Client: A tryptophan sits in the helical site on my target, a baseplate assembly protein from Pasteurellaceae. What suits such a surface?

Target: MSELVDLSKLPAPDVLETLDYEKLLAARKEKFISLYPVDEQAFWRARLQLESEPIVKLLEENCYLQMLERQRINSAAKATMLAYATGTDLDVIAANYNVQRLIIQQANPIANPPVPEIKESDDDLRTRTQLAFEALSSAGPRKAYTFYALSAHGGIADVSVVSPKPACVTVTVQAHDNNGTPTPEMIEAVKNALNDESVRPIADRVTVQAVEVFEYQVNAKLHLFRGPQTEPILKAAKENLQRYTQRTKRIGKDITRSGIYAALHVEGVQNVEIISPATDLILNDSQSAYCTQSTINTVISDEYS

Starting minibinder: GEEEEIEEFMELFEELQRLREQADALIEKAEAGEKLSDEDRAELASLLEESDEILEKMIEAMARWFARRFRRER

Structure prediction before any mutation:
Amino acid sequence: MSELVDLSKLPAPDVLETLDYEKLLAARKEKFISLYPVDEQAFWRARLQLESEPIVKLLEENCYLQMLERQRINSAAKATMLAYATGTDLDVIAANYNVQRLIIQQANPIANPPVPEIKESDDDLRTRTQLAFEALSSAGPRKAYTFYALSAHGGIADVSVVSPKPACVTVTVQAHDNNGTPTPEMIEAVKNALNDESVRPIADRVTVQAVEVFEYQVNAKLHLFRGPQTEPILKAAKENLQRYTQRTKRIGKDITRSGIYAALHVEGVQNVEIISPATDLILNDSQSAYCTQSTINTVISDEYS
Amino acid sequence: GEEEEIEEFMELFEELQRLREQADALIEKAEAGEKLSDEDRAELASLLEESDEILEKMIEAMARWFARRFRRER
Repeated sequence: MSELVDLSKLPAPDVLETLDYEKLLAARKEKFISLYPVDEQAFWRARLQLESEPIVKLLEENCYLQMLERQRINSAAKATMLAYATGTDLDVIAANYNVQRLIIQQANPIANPPVPEIKESDDDLRTRTQLAFEALSSAGPRKAYTFYALSAHGGIADVSVVSPKPACVTVTVQAHDNNGTPTPEMIEAVKNALNDESVRPIADRVTVQAVEVFEYQVNAKLHLFRGPQTEPILKAAKENLQRYTQRTKRIGKDITRSGIYAALHVEGVQNVEIISPATDLILNDSQSAYCTQSTINTVISDEYS
Repeated sequence: GEEEEIEEFMELFEELQRLREQADALIEKAEAGEKLSDEDRAELASLLEESDEILEKMIEAMARWFARRFRRER
């Protein structure tokens, strides 16, 4: 009772014992019969052989209630294991959902310079595995479309699925490489994956399209407190900005001046002056932003920290 | 009597519903990708165990009700 389950030691898809409806129902029937005197048990056993018997219906419902609760808990435990797994452990969990880590770039050691293999990140694999899991657990056609589109080609970084009108689905694709514009090969791979009869309802009309890329530049001045070393402060600010621009290279992610202020306002910075972009970039579910250049200059303030 | 058995069954069913609602909150947290703490997992295990006890008590209440009805019809 007081001993907690160590989720790190449980096998991936079946955290709790798999429930067998017939075994649970048989146990309930025996329990019910056992509550009567021995000389009455034969009567009750014979009565419970009748599937139309109201007692049997009540026992069946009681059994279903237990199964539903156990299945919900087992699903929650599996979701928790997925949330924290990394590396090979994550590969094992994903494989149980028929999800395999994708290759973004094939190795070519003969090339000059040699081309290294690049595999899908843990975060991306986790996301695709979660989508596969949720598609099995709920009737979410958008999540199913999203999963199959992301799984169609390792070069795909993001997907947007919207339904502009009934029986119409628009799938927008963003690549890892370039400014996010997908190759024709990626678009074709998604089309093929989504035309599979096991994936697409016959009545749905599916359109697959490349993301519309809006390019922007960051131009800013950092007002630094007086001190001997500006270069470490500038480096930290640039690294934070790079993380921001990479994090917001996703379909439908706005580029906000407040987000850029937050990224550039590292320790040692007194004030941030953003010259570009002059206004926030608001992007819809078919558009993404790409930062082409970052120019960050420093100005020393008279103010001490 | 029979009325008391029915009331007991209905009270057990209502308690089962309350336990399910408490468990649902924790399950929804985990389904949303939030980490369940050790305390959350212990509470979920406790709620499951309490639910199993309620289901068993419902069977016992059913058996008492049908025992009374069977004897009355003899």

Consultant: Every structure and binding effect discussed here is computed, not measured.

Client: Do tyrosine in place of Ile59 and tryptophan in place of Ala63 weaken the binder?

Consultant: Yes, greatly, by prediction. These second-helix residues originally flank the target's Phe32, with Ile59 reaching its Leu59 and Ala63 its Tyr36. No reliable pose emerges, perhaps because the rings crowd this patch.

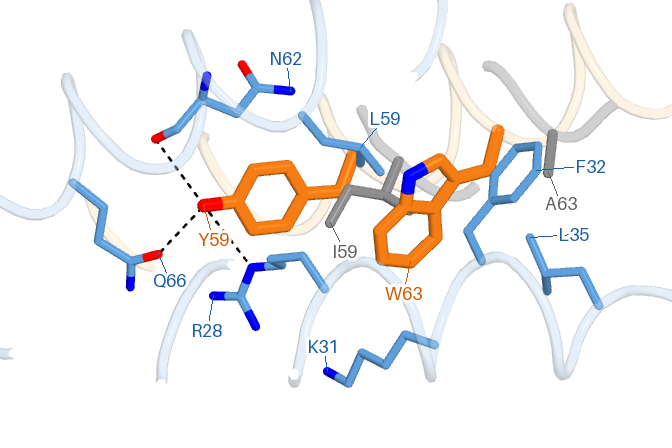
Tyr59 and Trp63 near the target's Phe32 and Leu35, with old side chains gray, new ones orange and target residues blue. Dashes in these pictures mark polar contacts in a single prediction; the text goes by what most predictions agree on, which may be fewer bonds.

Client: Do isoleucine in place of Lys35 and asparagine in place of Leu55 hurt?

Consultant: They likely do. Loop residue Lys35 meets the target's Tyr84, and Leu55 its Asn62, Leu65 and Gln66. The variant's placement is uncertain; polar asparagine may cover that surface poorly.

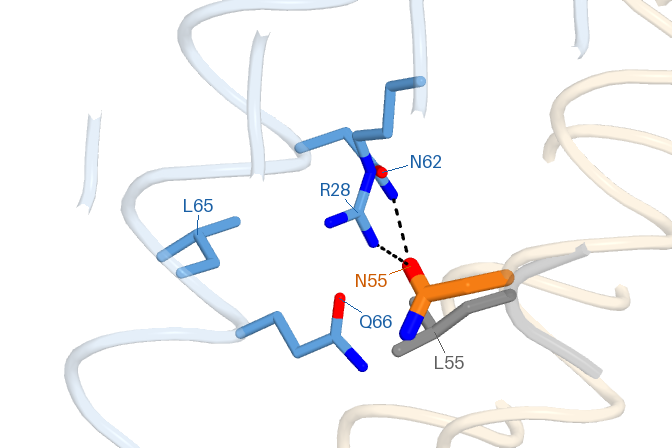
Asparagine in place of Leu55, near the target's Asn62 and Leu65.

Client: Rate arginine in place of Phe13 with valine in place of Ala30.

Consultant: Most likely beneficial, so both enter the working design. In the first helix, Arg13 grazes the target's oppositely charged Glu61, where phenylalanine has no lasting contact. Val30 keeps alanine's contact with target Ala76, and binder Arg20 gains a hydrogen bond to target Leu65's backbone. Either mutation could be responsible.

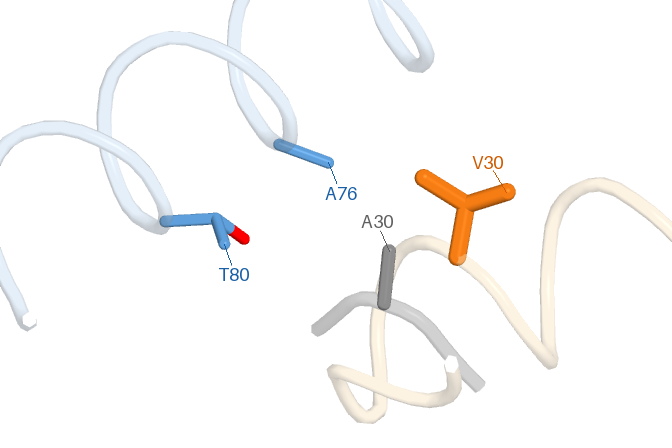
Valine in place of Ala30, near the target's Ala76 and Thr80.

Client: With valine in place of Ala45 and glutamate in place of Ser51, is binding more or less avid?

Consultant: More avid, by prediction, and both stay. The contacts don't explain it: position 45 makes no consistent contact either way, and Glu51, unlike the uninvolved serine, approaches the target's like-charged Glu69.

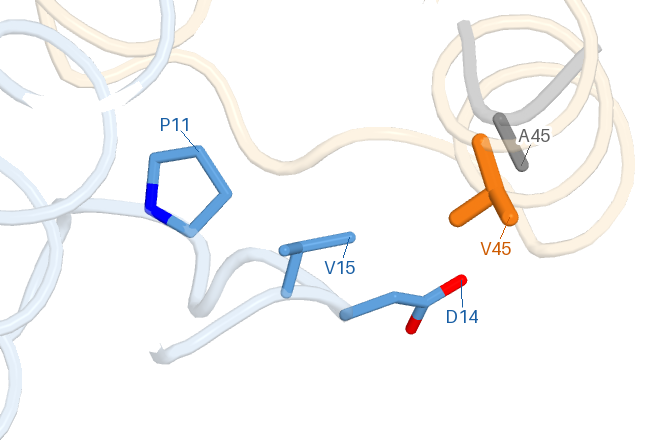
Valine in place of Ala45, near the target's Pro11 and Val15.

Client: Is it weaker with glycine in place of Leu48 and glutamate in place of Asp52?

Consultant: Far weaker, as modelled. Leu48 rests against the target's Glu69, while Asp52 bonds with its Gln66 and Arg70. The variant has no dependable pose. Glycine may loosen the helix, or the longer acid may overshoot its partners.

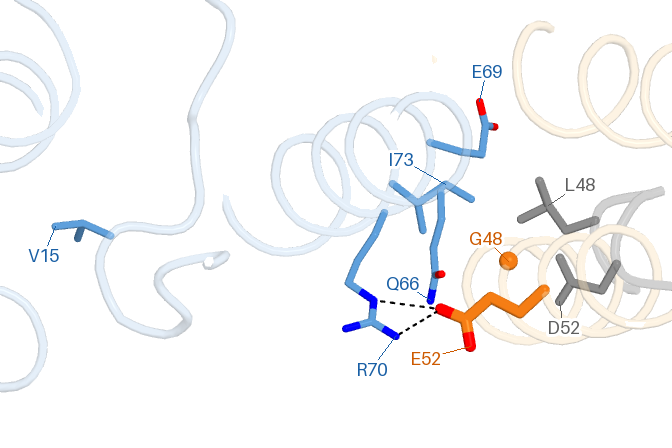
Gly48 and Glu52 near the target's Gln66, Glu69 and Arg70.

Client: Would lysine in place of Ile27 and phenylalanine in place of Met58 harm the interaction?

Consultant: Yes, the expected harm is large. Ile27 lies against the target's Glu69, Arg72 and Ile73; Met58 only brushes its Asn62. Placement becomes unreliable, possibly because lysine brings positive charge beside that arginine.

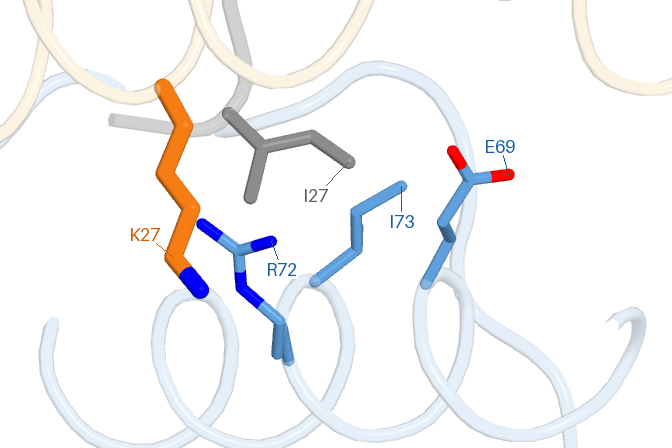
Lysine in place of Ile27, overlaid on the earlier pose near the target's Arg72 and Ile73.

Client: How do serine in place of Asp38 and valine in place of Ile59 rate?

Consultant: Very harmful, most likely. Position 38 stays off the target. Val59 keeps the target's Arg28, Phe32 and Leu59 but loses its Asn62, suggesting that isoleucine's extra carbon matters.

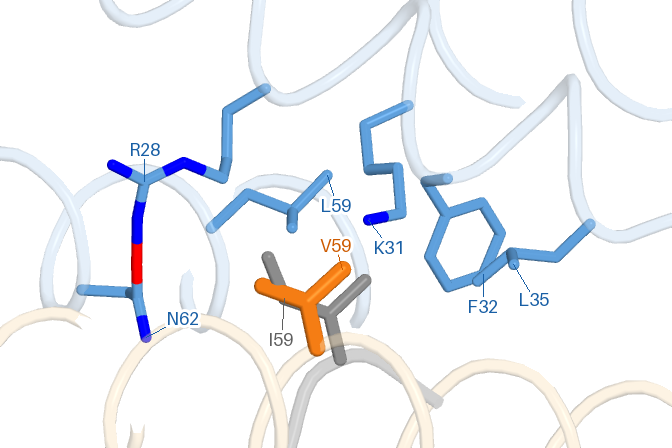
Valine in place of Ile59, near the target's Phe32 and Asn62.

Client: Do lysine in place of Arg13 and tryptophan in place of Leu55 raise or lower avidity?

Consultant: They lower it sharply in the predictions. Arg13 by now forms a salt bridge with target Glu61, which lysine loses. Trp55 trades the target's Leu65 and Gln66 for its Arg28, Leu58 and Leu59, and binder Arg20 loses its bonds. The bulky ring may shift the helices.

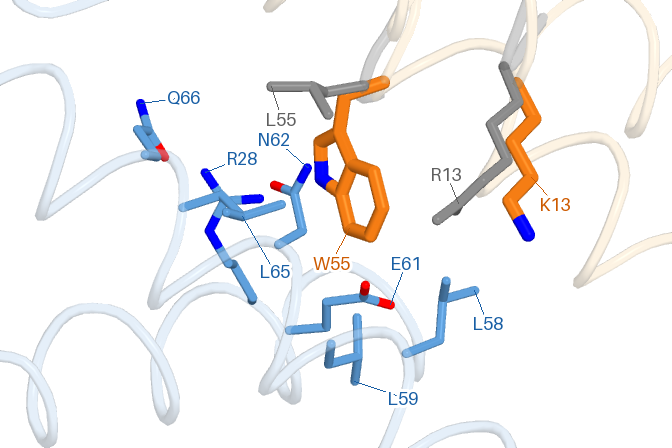
Trp55 and Lys13 near the target's Leu58, Glu61 and Asn62.

Client: Do serine in place of Asp38 and glutamate in place of Phe70 make a weaker binder?

Consultant: No, predicted binding is about equivalent, and the working design stands. Ser38 remains uninvolved. Glu70 keeps the ring's contacts with the target's Phe43 and Trp44 and pairs with its Arg47, perhaps offsetting the lost aromatic surface.

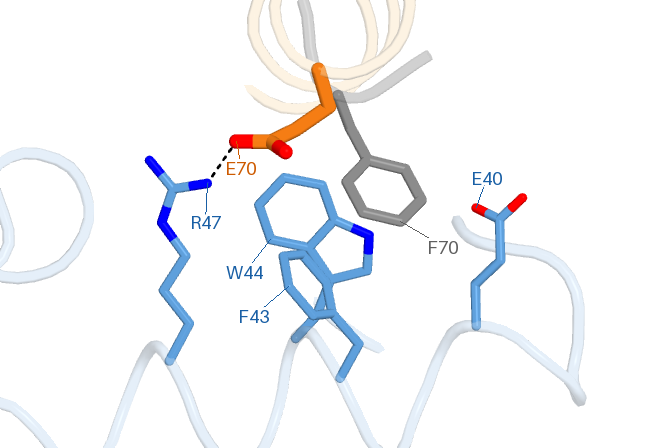
Glutamate in place of Phe70, near the target's Trp44 and Arg47.

Client: Does serine in place of Asp38 hurt alongside glycine in place of Ala67?

Consultant: No, the pair is expected to help and is carried forward. Alanine presses against the target's Tyr36; glycine just skims that ring and Trp44, while binder Met62 gains target Phe32 and Leu59. Glycine may let the helix settle closer, though serine could contribute without touching the target.

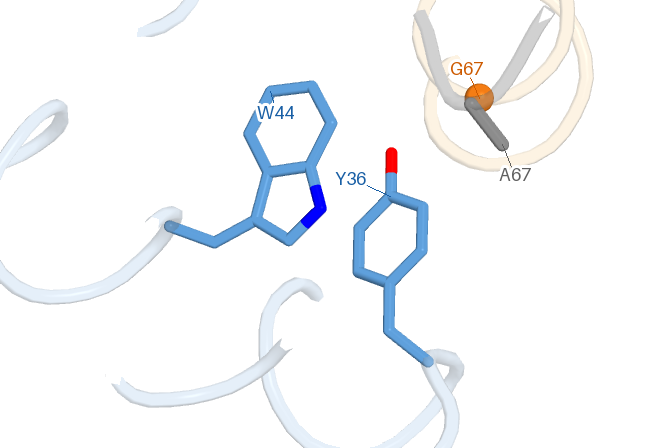
Glycine in place of Ala67, near the target's Tyr36 and Trp44.

Client: Rate lysine in place of Arg41 with isoleucine in place of Gly67.

Consultant: Severely harmful by prediction, with no trustworthy pose. Arg41's hydrogen bond to target Asp6's backbone may not suit lysine, and isoleucine may crowd the target rings that glycine skims.

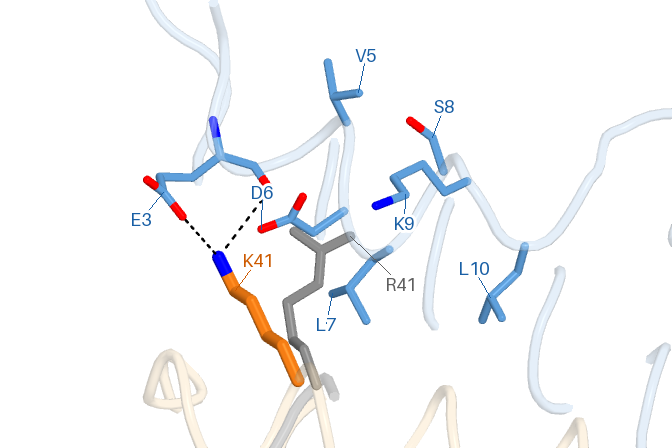
Lysine in place of Arg41, near the target's Asp6 and Leu7.

Client: How avid is the variant with phenylalanine in place of Glu31 and tyrosine in place of Leu48?

Consultant: Less avid, as computed. Phe31 exchanges a salt bridge with the target's Arg72 for contact with its Ala79 and Phe133. Tyr48 keeps target Ile73 but swaps Glu69 for Arg72. The added aromatic contact apparently fails to repay the losses.

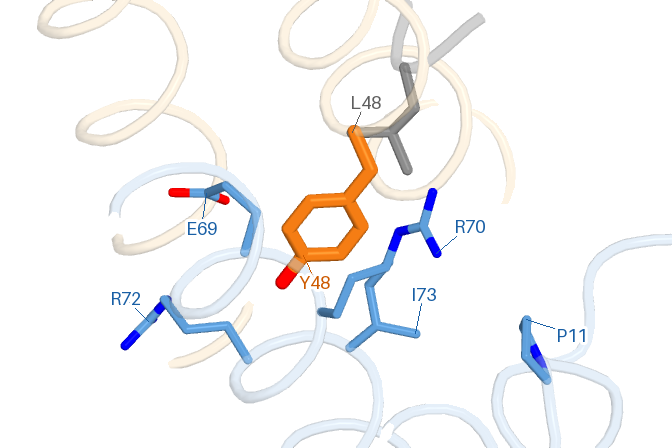
Tyrosine in place of Leu48, near the target's Arg72 and Ile73.

Client: Do proline in place of Lys35 and leucine in place of Val45 weaken binding?

Consultant: Predicted binding stays about level, so neither is kept. Pro35 gives up the target's Tyr84, while Leu45 reaches its Val15, where valine merely grazes its Leu10. Both contacts may be minor, or the changes may cancel.

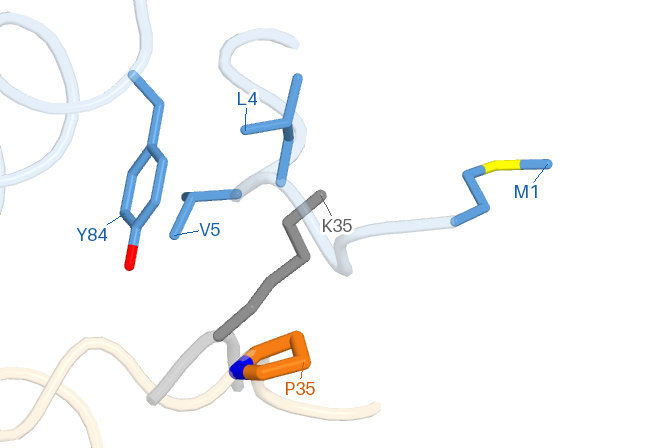
Proline in place of Lys35, near the target's Tyr84.

Client: Are asparagine in place of Arg13 and aspartate in place of Ala63 likely to hurt?

Consultant: Yes, badly, and the modelled placement is unreliable. Neutral asparagine cannot keep the salt bridge to target Glu61, and aspartate would probably bury charge where alanine fits among the target's Phe32, Leu35 and Tyr36.

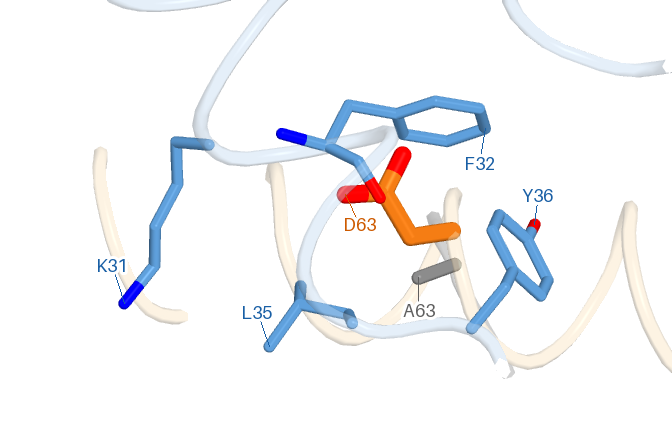
Aspartate in place of Ala63, overlaid on the earlier pose near the target's Phe32 and Tyr36.

Client: How would you rate valine in place of Glu60 with leucine in place of Phe66?

Consultant: Harmful, most likely. Val60 keeps the target's Leu35 but loses the salt bridge to its Lys31. Leu66 retains target Trp44 and Ile55, trading Leu58 for Phe32. Binder Arg13's salt bridge also disappears, so the cause is unclear.

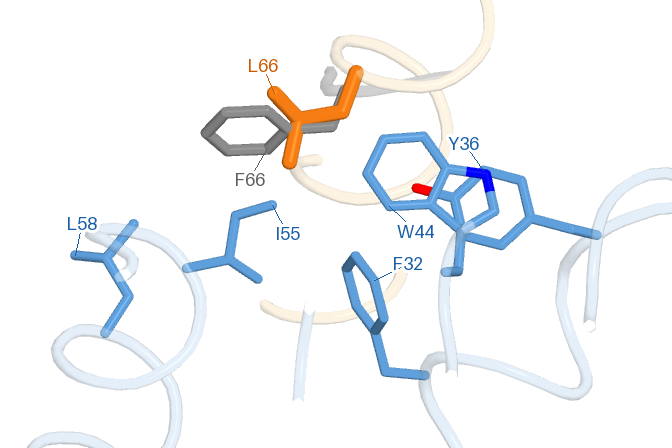
Leucine in place of Phe66, near the target's Trp44 and Ile55.

Client: Is binding more or less avid with valine in place of Ile27 and leucine in place of Phe66?

Consultant: Much less avid, by prediction. Leu66 makes the same trade, and the shorter Val27 loses target Glu69. Binder Arg13, Asp52 and Glu60 each lose a polar bond, suggesting a widespread loosening. Neither trial isolates leucine's effect.

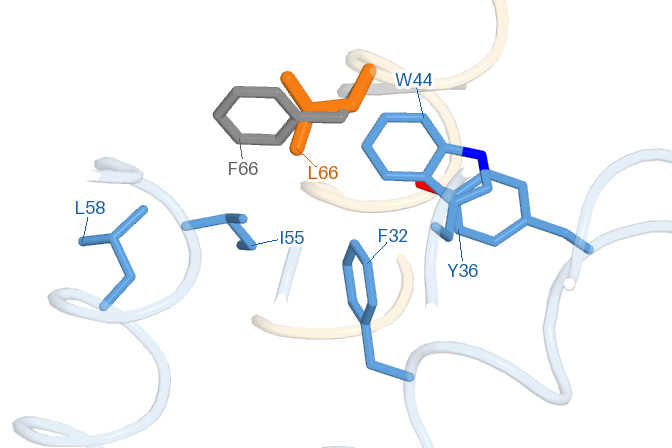
Leucine in place of Phe66, near the target's Phe32 and Leu58.

Client: Which design comes out best?

Consultant: The working design carrying Arg13, Val30, Ser38, Val45, Glu51 and Gly67. Its modelled interface is confident, and its predicted binding far exceeds the start's.

Final design: GEEEEIEEFMELREELQRLREQADALIEKVEAGEKLSSEDRAELVSLLEEEDEILEKMIEAMARWFGRRFRRER

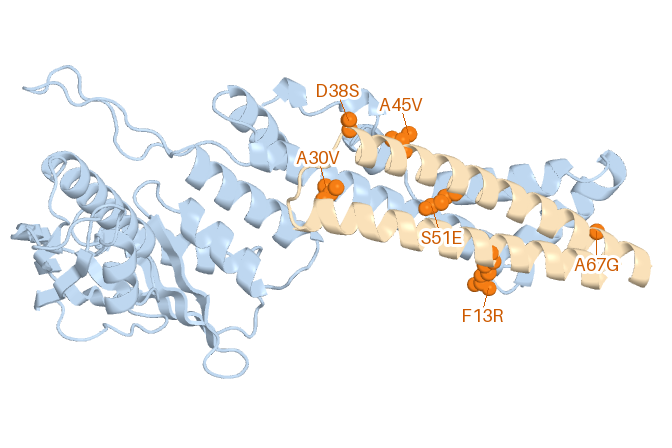
The whole final complex, target pale blue and binder pale orange, with side chains that differ from the start as orange spheres.

Client: What does this target want from a binder?

Consultant: The predictions favor closely fitted nonpolar side chains: Ile27 and Leu48 against the target's Ile73, Leu55 against its Asn62, Ile59 against its Phe32, and Phe66 against its Trp44. Beside target Tyr36, they favor small residues, Ala63 and Gly67.

Around that core they favor complementary charges: binder Arg13 with target Glu61, Arg20 with Glu69, Asp24 and Glu31 with Arg72, Asp52 with Arg70, and Glu56 and Glu60 with Lys31. Binder positions 35, 45 and 70 appear more tolerant.

Since mutations come in pairs, individual blame is inferred, but the predictions favor avoiding large rings at binder positions 48, 55, 59 and 63, bulk at 67, shorter side chains at 27 and 59, and charge at 27 or 63.